# Fitting a nanobody to a charged helical face of RelE

The site on the addiction module toxin RelE, from Actinomycetota, posed a problem of mixed chemistry. Its helices presented leucines and a phenylalanine among glutamates, lysines and an arginine, with strands alongside. A binder covering the nonpolar surface also had to accommodate those charges, which are costly to take out of water without a partner.

RelE sequence: MSRLEAKFTASFGSDLKRMAKRKNRNLVELEKVLELVLENSQKSLNELRQRHRMHTLSGKWAGRKECHVANMGDWLLIWSTDERFAYFERTGTHDELFR

Starting nanobody sequence: EVQLVESGGGVVQPGGSLRLSCAASGFSIGSFYVYWYRQAAGIERELIASIGLLGIINYVDSVKGRFTISRDNSENTMYLQMNSLRAEDTGLYYCAKGGAIYLGDSSEYRPYVDVWGQGTLVTVSS

Predicted complex (target, then binder):
């Protein structure tokens, strides 16, 4: 599989601004996870599964992936992919994304 | 076709300023890690500044406080503002695009480059 190109939704942009203002939210941790998604290799996807608890969502989010950004704290990332792009859609707490 | 084209190099006196531009085509500059490197004669290329996927900026210690990296997504262009120039800043300046290889659990990364520009020469001399 080849490396993907990033796209960011407007909602992701708003979410990012909100998360960046919070204490103990290291944006480097999010950037690291984005890079794992974009690499799109067997190794990077295994790391997302094992270290970041990546899984596929259902319901209104059917087909999207979700993972945890860091080991601690309630911080999630939601995205989808096609053959060329990763679409980063949302980031935030469980309550913010799933209420 | 993916291209990076640097401009803005020239001859300047010590203490002077220059602004380098890096025009990107064939890709969106906001979708990749983007870098400035420099190369003095007889020395390997040195990474000096970077902008990551989320806009996180890093500099090598030797240019901190003197150089400023920025990008303008609407113009698809990256810039390097160089102030308080010194003789040791003389060299060929390259922009680059690519990504990052993160090392284990640390936030440290090693850059990798997909595409290099051709370079623009900066000469700091009296």
């Amino acid at each position: 599989m080849s490396r993907l190109e990033a796209k960011f939704t407007a909602s992701f942009g708003s979410d990012l601004k909100r998360m960046a203002k919070r204490k103990n939210r290291n944006l480097v941790e999010l950037e690291k996870v984005l890079e794992l998604v974009l690499e799109n290799s067997q190794k990077s996807l295994n790391e997302l599964r094992q270290r970041h608890r990546m899984h596929t969502l259902s319901g209104k989010w059917a087909g999207r992936k979700e993972c945890h950004v860091a080991n601690m704290g309630d911080w999630l990332l939601i995205w989808s992919t096609d053959e060329r792009f990763a679409y980063f859609e949302r980031t935030g707490t469980h309550d913010e994304l799933f209420r | 076709e993916v291209q990076l084209v640097e401009s803005g190099g020239g001859v300047v006196q010590p203490g002077g300023s220059l602004r380098l531009s890096c025009a990107a085509s064939g890709f969106s500059i906001g979708s990749f890690y983007v870098y400035w490197y420099r190369q003095a004669a007889g020395i390997e290329r040195e990474l000096i500044a970077s902008i990551g996927l989320l806009g996180i900026i890093n500099y090598v210690d030797s240019v901190k406080g003197r150089f400023t990296i920025s990008r303008d997504n609407s113009e698809n262009t990256m810039y390097l503002q160089m102030n308080s120039l010194r003789a040791e800043d003389t060299g060929l300046y390259y922009c680059a695009k690519g990504g990052a290889i993160y090392l284990g659990d640390s936030s440290e990364y090693r850059p990798y480059v997909d595409v290099w520009g051709q370079g623009t020469l900066v000469t700091v001399s009296s």

All structures were modelled, and each swap's effect on binding was computed rather than measured. Residues were numbered sequentially along each chain, without an antibody scheme. Each candidate was made from the current lead, the best design up to that point, initially the starting nanobody.

## The strand edge and the neighbouring helix

The first candidate combined S31R, A100H and Y102R. In CDR1, Ser31 had rested on target Glu5 and hydrogen-bonded to the Ala6 backbone. In CDR3, the Ala100 backbone had bonded to target Glu35, while Tyr102 lay against Lys32 and Glu35. The result was a predicted loss. The pose shifted, with His100 against target Glu35 and Arg102 salt-bridged to Glu39, but Arg31 only grazed Ala6. The new charge pair apparently did not compensate for the disturbed strand contacts.

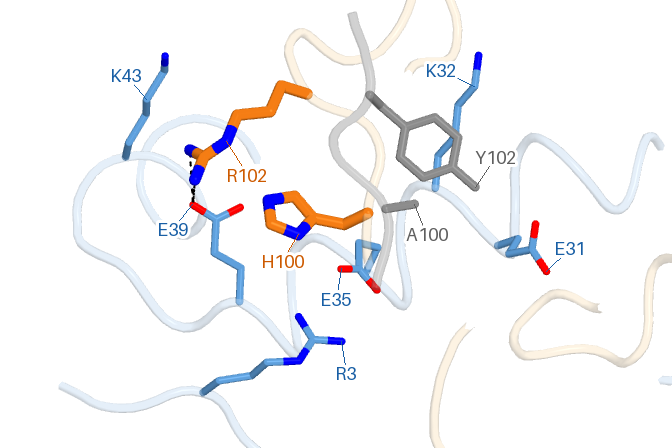
Y102R and A100H near target Glu35 and Glu39, with old side chains gray, new ones orange and target residues blue. In every panel, a dashed line is a polar contact in that particular model; the description keeps to bonds found in a majority of the models.

Next came S28Y, S107V and Y112Q. The serines had brushed target Glu5 and Val28, respectively, and Tyr112 had hydrogen-bonded to target Arg3. A large predicted loss followed, with no reliable placement of the nanobody. Removing the Arg3 bond or crowding the rim could have been responsible.

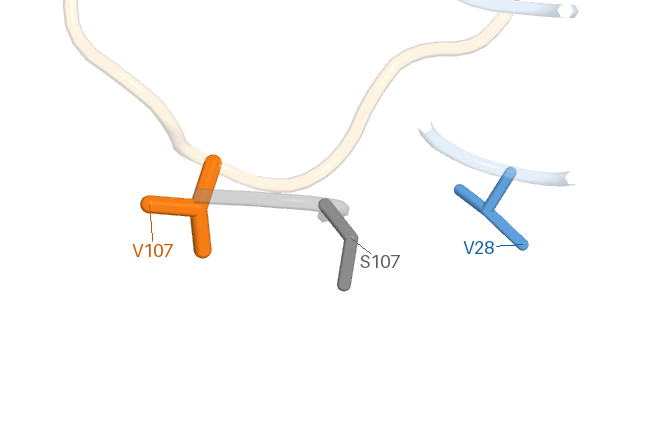
S107V beside target Val28, with the variant laid onto the earlier pose.

S31K, I56F and Y112W altered the binder's contacts with target Glu5, Ala6 and Arg3, along with a CDR2 isoleucine seated on target Leu27, Val28 and Glu31. The predicted loss was large, and the binding mode was unresolved. All the replacements were bigger, suggesting a shortage of room.

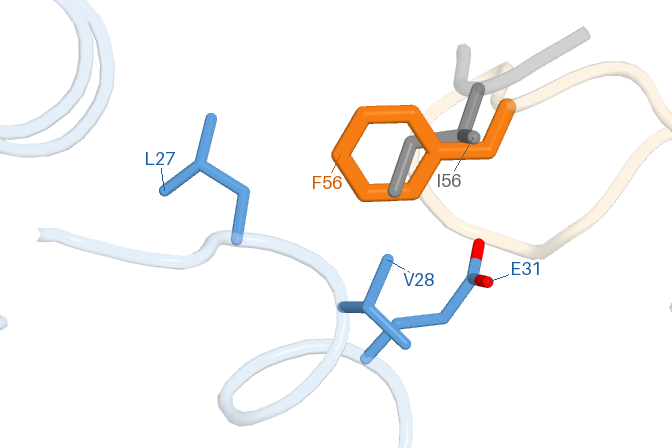
I56F with target Leu27, Val28 and Glu31.

Another candidate carried G52N, L54V and G104A. Binder Leu54 had nestled among target Phe12, Leu16, Leu30 and Leu34, its backbone bonded to Glu31. Gly52 had skimmed target Glu31, and the Gly104 backbone had bonded to target Lys32. This brought a large predicted loss and no dependable pose. Valine may have been too short to fill the hydrophobic pocket, though either glycine could also have mattered.

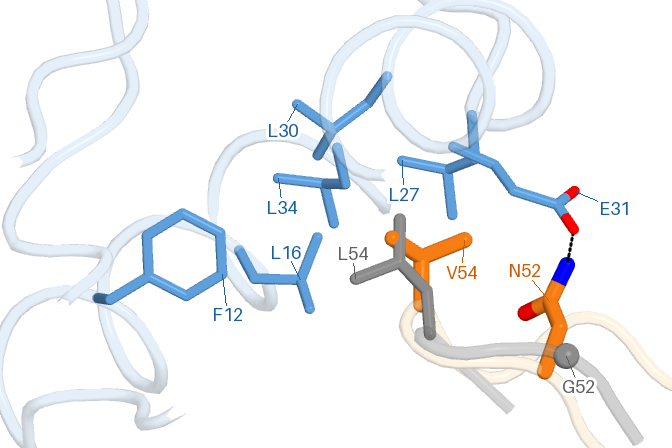
L54V and G52N near target Phe12, Leu16, Leu30, Glu31 and Leu34.

F32Y, S107D and V113I replaced a phenylalanine lying on target Glu5, a serine grazing target Val28 and a valine without lasting contact. They produced a predicted gain and became the current lead. Tyr32 lay against target Arg3, while Asp107 hydrogen-bonded to target Asn26 and pressed on Val28, despite the like charge of nearby Glu29. Ile113 made no stable contact, but binder Tyr33 acquired a bond to target Glu31. The added hydrogen bonds plausibly helped, although no swap was isolated.

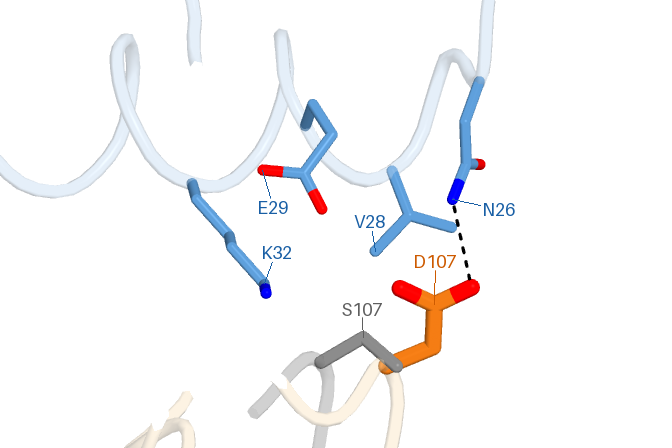
S107D among target Asn26, Val28, Glu29 and Lys32.

G26Y, S31Y and G99I were then tried. Gly26 had no regular partner, Ser31 held target Glu5 and Ala6, and Gly99 just reached target Glu35. The outcome was a large predicted loss, without a trustworthy pose. Added bulk or reduced backbone freedom may have distorted the loops.

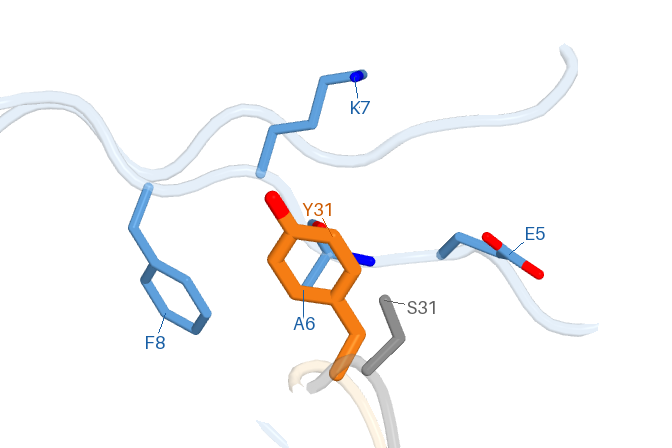
S31Y beside target Glu5, Ala6, Lys7 and Phe8, with the variant laid onto the earlier pose.

## The hydrophobic pocket and its acidic rim

Y33D and Y102F changed two binder tyrosines, the first bonded to target Glu31 and the second resting on Val28 and Lys32. The pair gave a large predicted loss. Asp33 sat near target Glu35, Phe102 had no persistent contact, and CDR3 lost its bonds from Ser106 and Asp107. Repulsion between the carboxylates was a likely contributor.

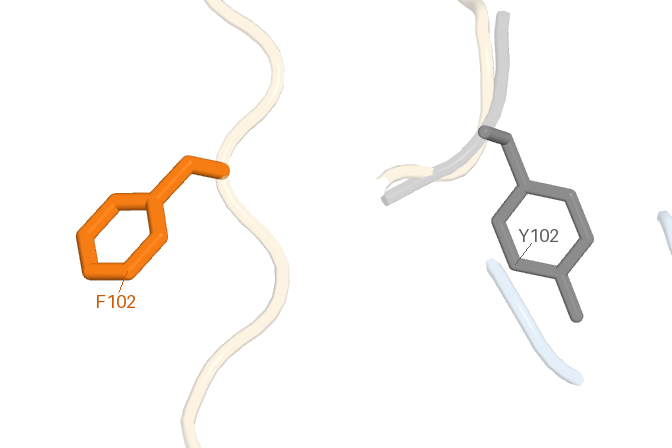
Y102F, with the old binder laid onto the new pose and no target residue close enough to draw.

The next swaps were L53I, L54P and G104M. Binder Leu53 had covered target Leu34, Glu35 and Leu38, Leu54 had filled the pocket, and both backbones had bonded to Glu31. Gly104 had lightly touched target Lys32. A large loss was predicted, and no clear pose emerged. Proline lacks both leucine's reach and a backbone NH, so it may have suited neither the pocket nor its rim.

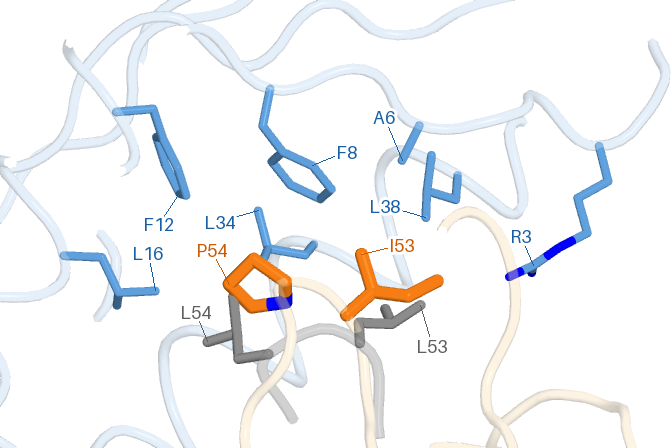
L54P and L53I near target Phe8, Phe12, Leu16, Leu34 and Leu38.

Y33R, L54F and D105E replaced the tyrosine bonded to target Glu31, the pocket leucine and an aspartate salt-bridged to target Arg51. This candidate also showed a large predicted loss and could not be placed reliably. Arginine's charge complemented the acidic rim, but a rigid phenyl ring may have fitted the pocket poorly.

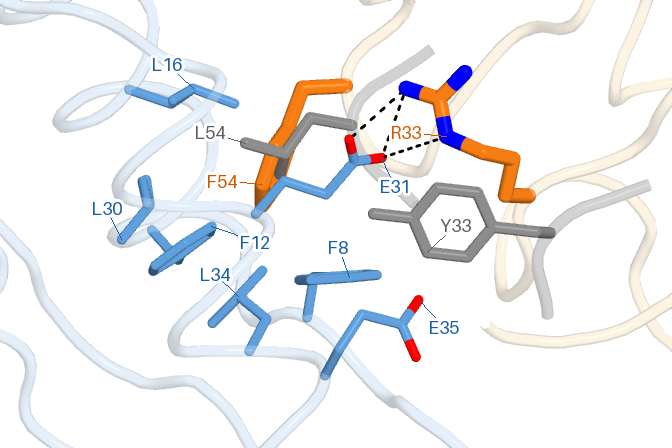
L54F and Y33R near target Phe12, Leu16, Glu31, Leu34 and Glu35.

Y32F, Y33L and G104R involved binder residues that had, respectively, leaned on target Arg3, bonded to Glu31 and brushed Lys32. They led to a predicted loss. In a shifted pose, Phe32 met target Glu5, Leu33 met Glu35, and Arg104 formed a salt bridge to Glu47 and a hydrogen bond to Gln50. These seemingly failed to repay the bonds given up at target Asn26, Glu31 and Lys32.

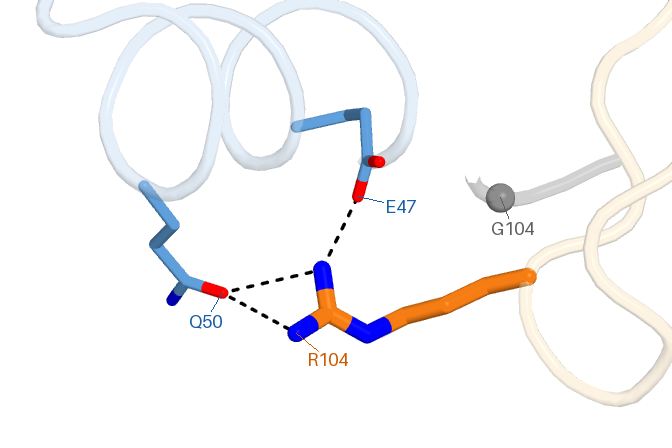
G104R with target Glu47 and Gln50, the old binder laid onto the new pose.

F27L, Y33F and D105G followed. Phe27 had grazed target Glu5, Tyr33 had bonded to target Glu31, and Asp105 had paired with target Arg51. Predicted binding was essentially unchanged, so the current lead stayed. Binder Leu27 and Gly105 had no lasting contacts, while Phe33 lay on target Glu31 and Glu35. Binder Tyr102 picked up a bond to Glu31, perhaps compensating for the missing hydroxyl. The Arg51 salt bridge appeared dispensable in this setting.

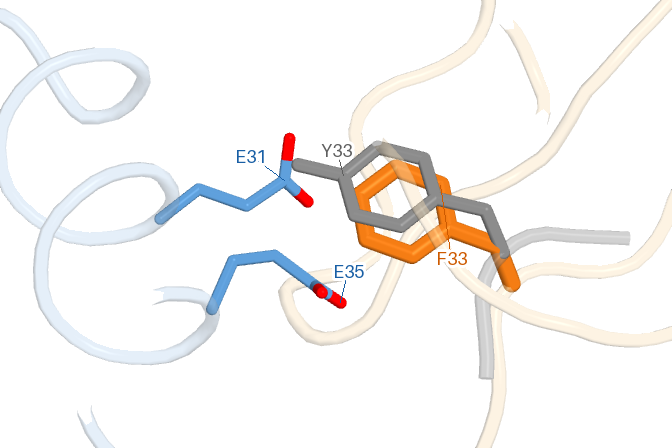
Y33F beside target Glu31 and Glu35.

In the candidate with F27N, I56V and Y102E, the outgoing phenylalanine had skimmed target Glu5, the isoleucine had covered Leu27, Val28 and Glu31, and the tyrosine had lain on Val28 and Lys32. A predicted loss resulted. Asn27 reached target Glu5, and Val56 gained a backbone bond to Glu31 but let go of Val28. Glu102 found no stable partner, and binder Ser106 and Asp107 lost their bonds. Thinner coverage around target Val28 offered a likely explanation.

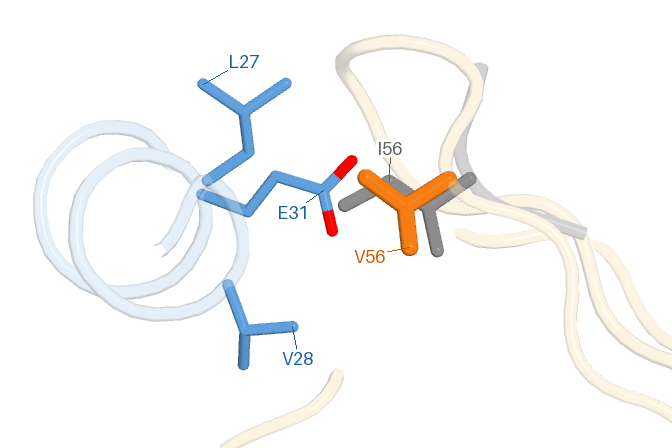
I56V with target Leu27, Val28 and Glu31.

S28T and Y33H exchanged a serine at the fringe of target Glu5 and the tyrosine bonded to target Glu31. Together they yielded a predicted gain and were carried forward. Thr28 hydrogen-bonded to Glu5, while His33 only lightly touched Glu31 and Glu35. Binder Tyr102 now lay against and bonded to Glu31, although the Leu54 backbone lost its own bond there. The benefit could have come from the strand contact, the smaller polar ring, or both.

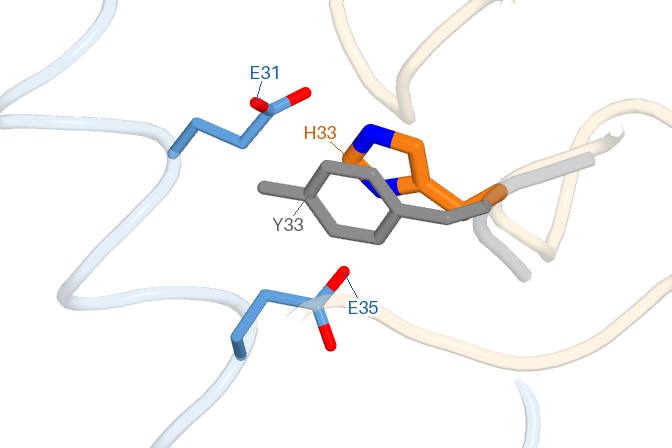
Y33H beside target Glu31 and Glu35.

## CDR3 and the charged surface beneath it

H33Y, G99Y and A100G were tested together. His33 had been in loose contact with target Glu31 and Glu35, and Gly99 with target Arg3 and Glu35, while Ala100 had rested on Glu35. The combination registered a predicted loss. Tyr33 bonded to both glutamates, Tyr99 leaned on Arg3, and Gly100 grazed Glu35. However, binder Leu53 left target Leu38 and Tyr102 no longer lay against Glu31, which may have outweighed the new bonds.

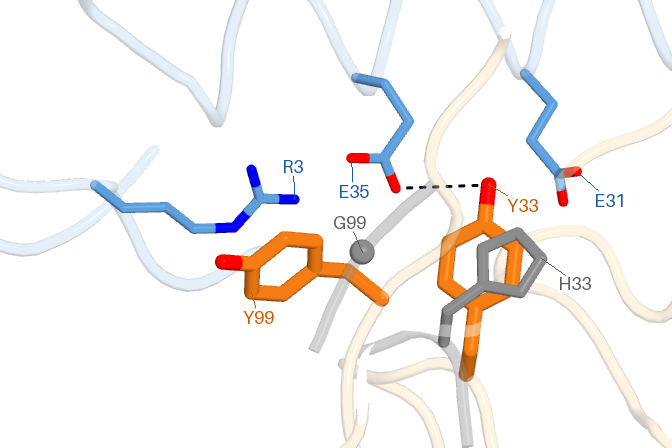
H33Y and G99Y with target Arg3, Glu31 and Glu35.

A related candidate made the same H33Y and G99Y swaps with E108Y, at a binder position lacking regular contact. It too gave a predicted loss. Tyr108 stayed unengaged, Tyr33 bonded to target Glu31, Tyr99 met target Arg3, and the same packing disappeared. The repetition pointed toward the shared swaps without separating them.

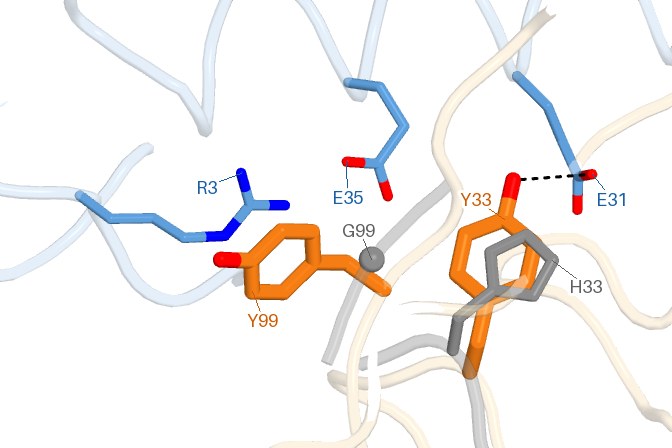
H33Y and G99Y in this candidate, near target Arg3, Glu31 and Glu35.

F27E, G98F and Y102F replaced a phenylalanine with no stable partner, a glycine brushing target Arg3, and the tyrosine that spanned target Val28, Glu31 and Lys32. Here the predicted loss was large. Glu27 met target Glu5 and Phe98 met target Glu35, but Phe102 merely grazed Leu36 and Glu47, and the salt bridge to target Arg51 broke. Extra bulk at the loop's base, or removal of the hydroxyl bonded to Glu31, probably rearranged CDR3.

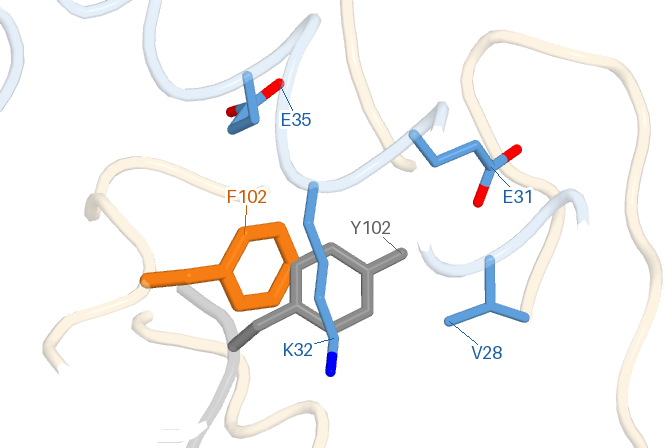
Y102F with target Val28, Glu31, Lys32 and Glu35.

T28K, L54F and Y102Q changed the threonine bonded to target Glu5, the pocket leucine and that same spanning tyrosine. They incurred a large predicted loss, leaving the pose undetermined. This was again consistent with phenylalanine fitting the pocket badly, though each swap replaced a contacting residue.

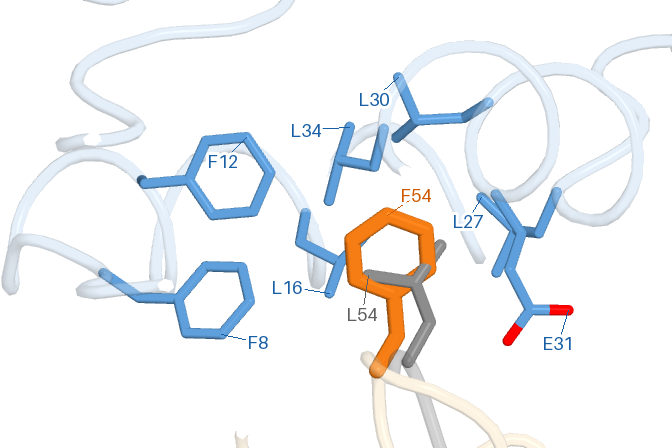
L54F among target Phe8, Phe12, Leu16, Leu30 and Leu34.

Another candidate joined G99Y and A100G with L103D. Gly99 had skimmed target Arg3 and Glu35, Ala100 had rested on Glu35, and binder Leu103 had lacked a steady partner. A predicted gain made this the current lead. Tyr99 lay on Arg3, the Gly100 backbone bonded to Glu35, and Asp103 formed a salt bridge with target Lys43 despite nearby Glu47. CDR3 also gained contacts with target Val28, Leu36 and Glu47, while binder Ser31 and Leu53 gave up some packing. Because G99Y and A100G had accompanied a predicted loss alongside H33Y, the difference presumably lay in adding Asp103, keeping His33, or both.

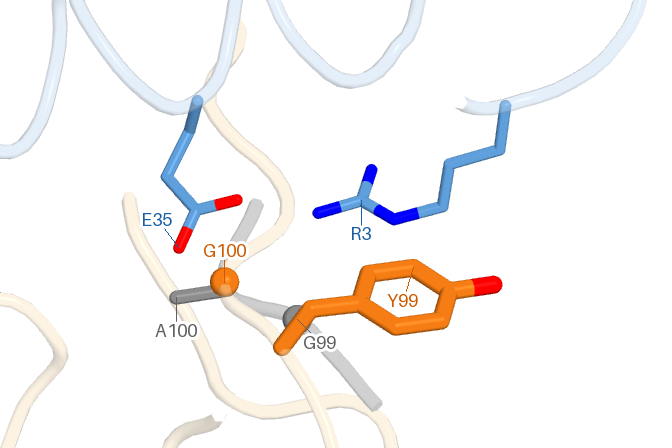
A100G and G99Y with target Arg3 and Glu35.

L54N and D107Y replaced the pocket leucine and an aspartate that by then paired with target Lys32. The swaps caused a large predicted loss, with no credible pose. Placing an amide among hydrocarbons and removing a salt bridge were both plausible costs.

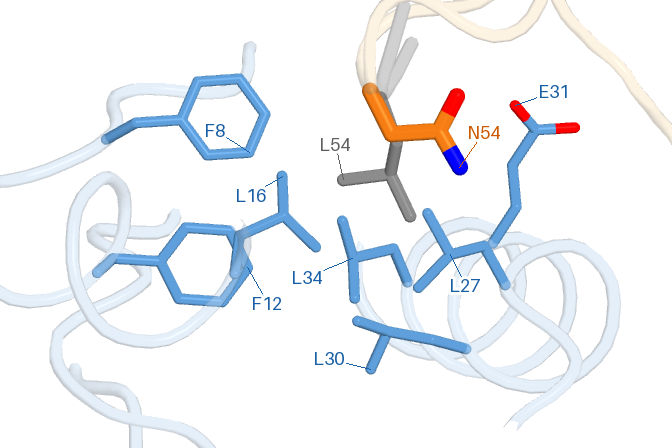
L54N near target Phe12, Leu16, Leu30 and Leu34, with the variant laid onto the earlier pose.

## The interface as a whole

The best design carried S28T, F32Y, Y33H, G99Y, A100G, L103D, S107D and V113I. It showed a large predicted gain over the start, and its interface was modelled with confidence.

Final nanobody sequence: EVQLVESGGGVVQPGGSLRLSCAASGFTIGSYHVYWYRQAAGIERELIASIGLLGIINYVDSVKGRFTISRDNSENTMYLQMNSLRAEDTGLYYCAKGYGIYDGDSDEYRPYIDVWGQGTLVTVSS

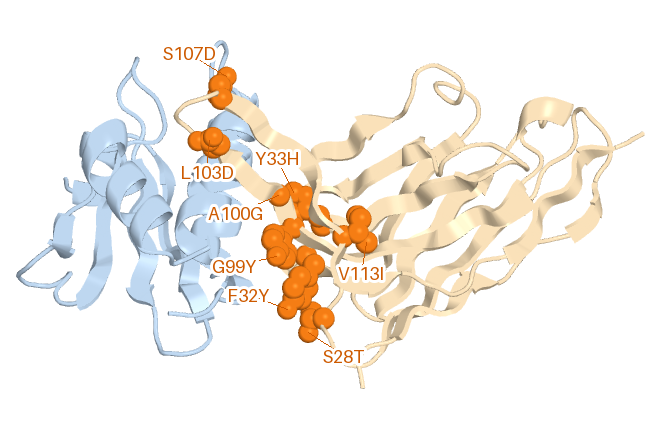
The whole final complex, with the target pale blue, the binder pale orange and side chains that differ from the start as orange spheres.

Since swaps always came in groups, preferences at single positions remained inferences. The predictions favored an aliphatic CDR2, with Leu54 in the pocket formed by target Phe12, Leu16, Leu30 and Leu34, flanked by binder Leu53 and Ile56. In CDR1 they favored a small Ser31 bonded to the target's strand edge and a ring at position 33, with histidine in the best design meeting target Glu31 and Glu35.

In CDR3, the favored arrangement laid tyrosines across long target side chains: Tyr99 on Arg3, Tyr102 on Lys32 and Leu36, and Tyr109 along the helix around Glu31. Binder Asp103, Asp105 and Asp107 paired with target Lys43, Arg51 and Lys32, respectively, although Asp105 seemed expendable.

The predictions argued against replacing binder Leu54 or Tyr102, since every such candidate lost ground. Enlarging Ser31 or Gly104, resizing Ile56, replacing Tyr112, and putting aspartate or arginine at position 33 likewise appeared only in predicted losses. New salt bridges were no remedy when the pose shifted, and the predicted gains came from adding polar contacts around an intact hydrophobic center.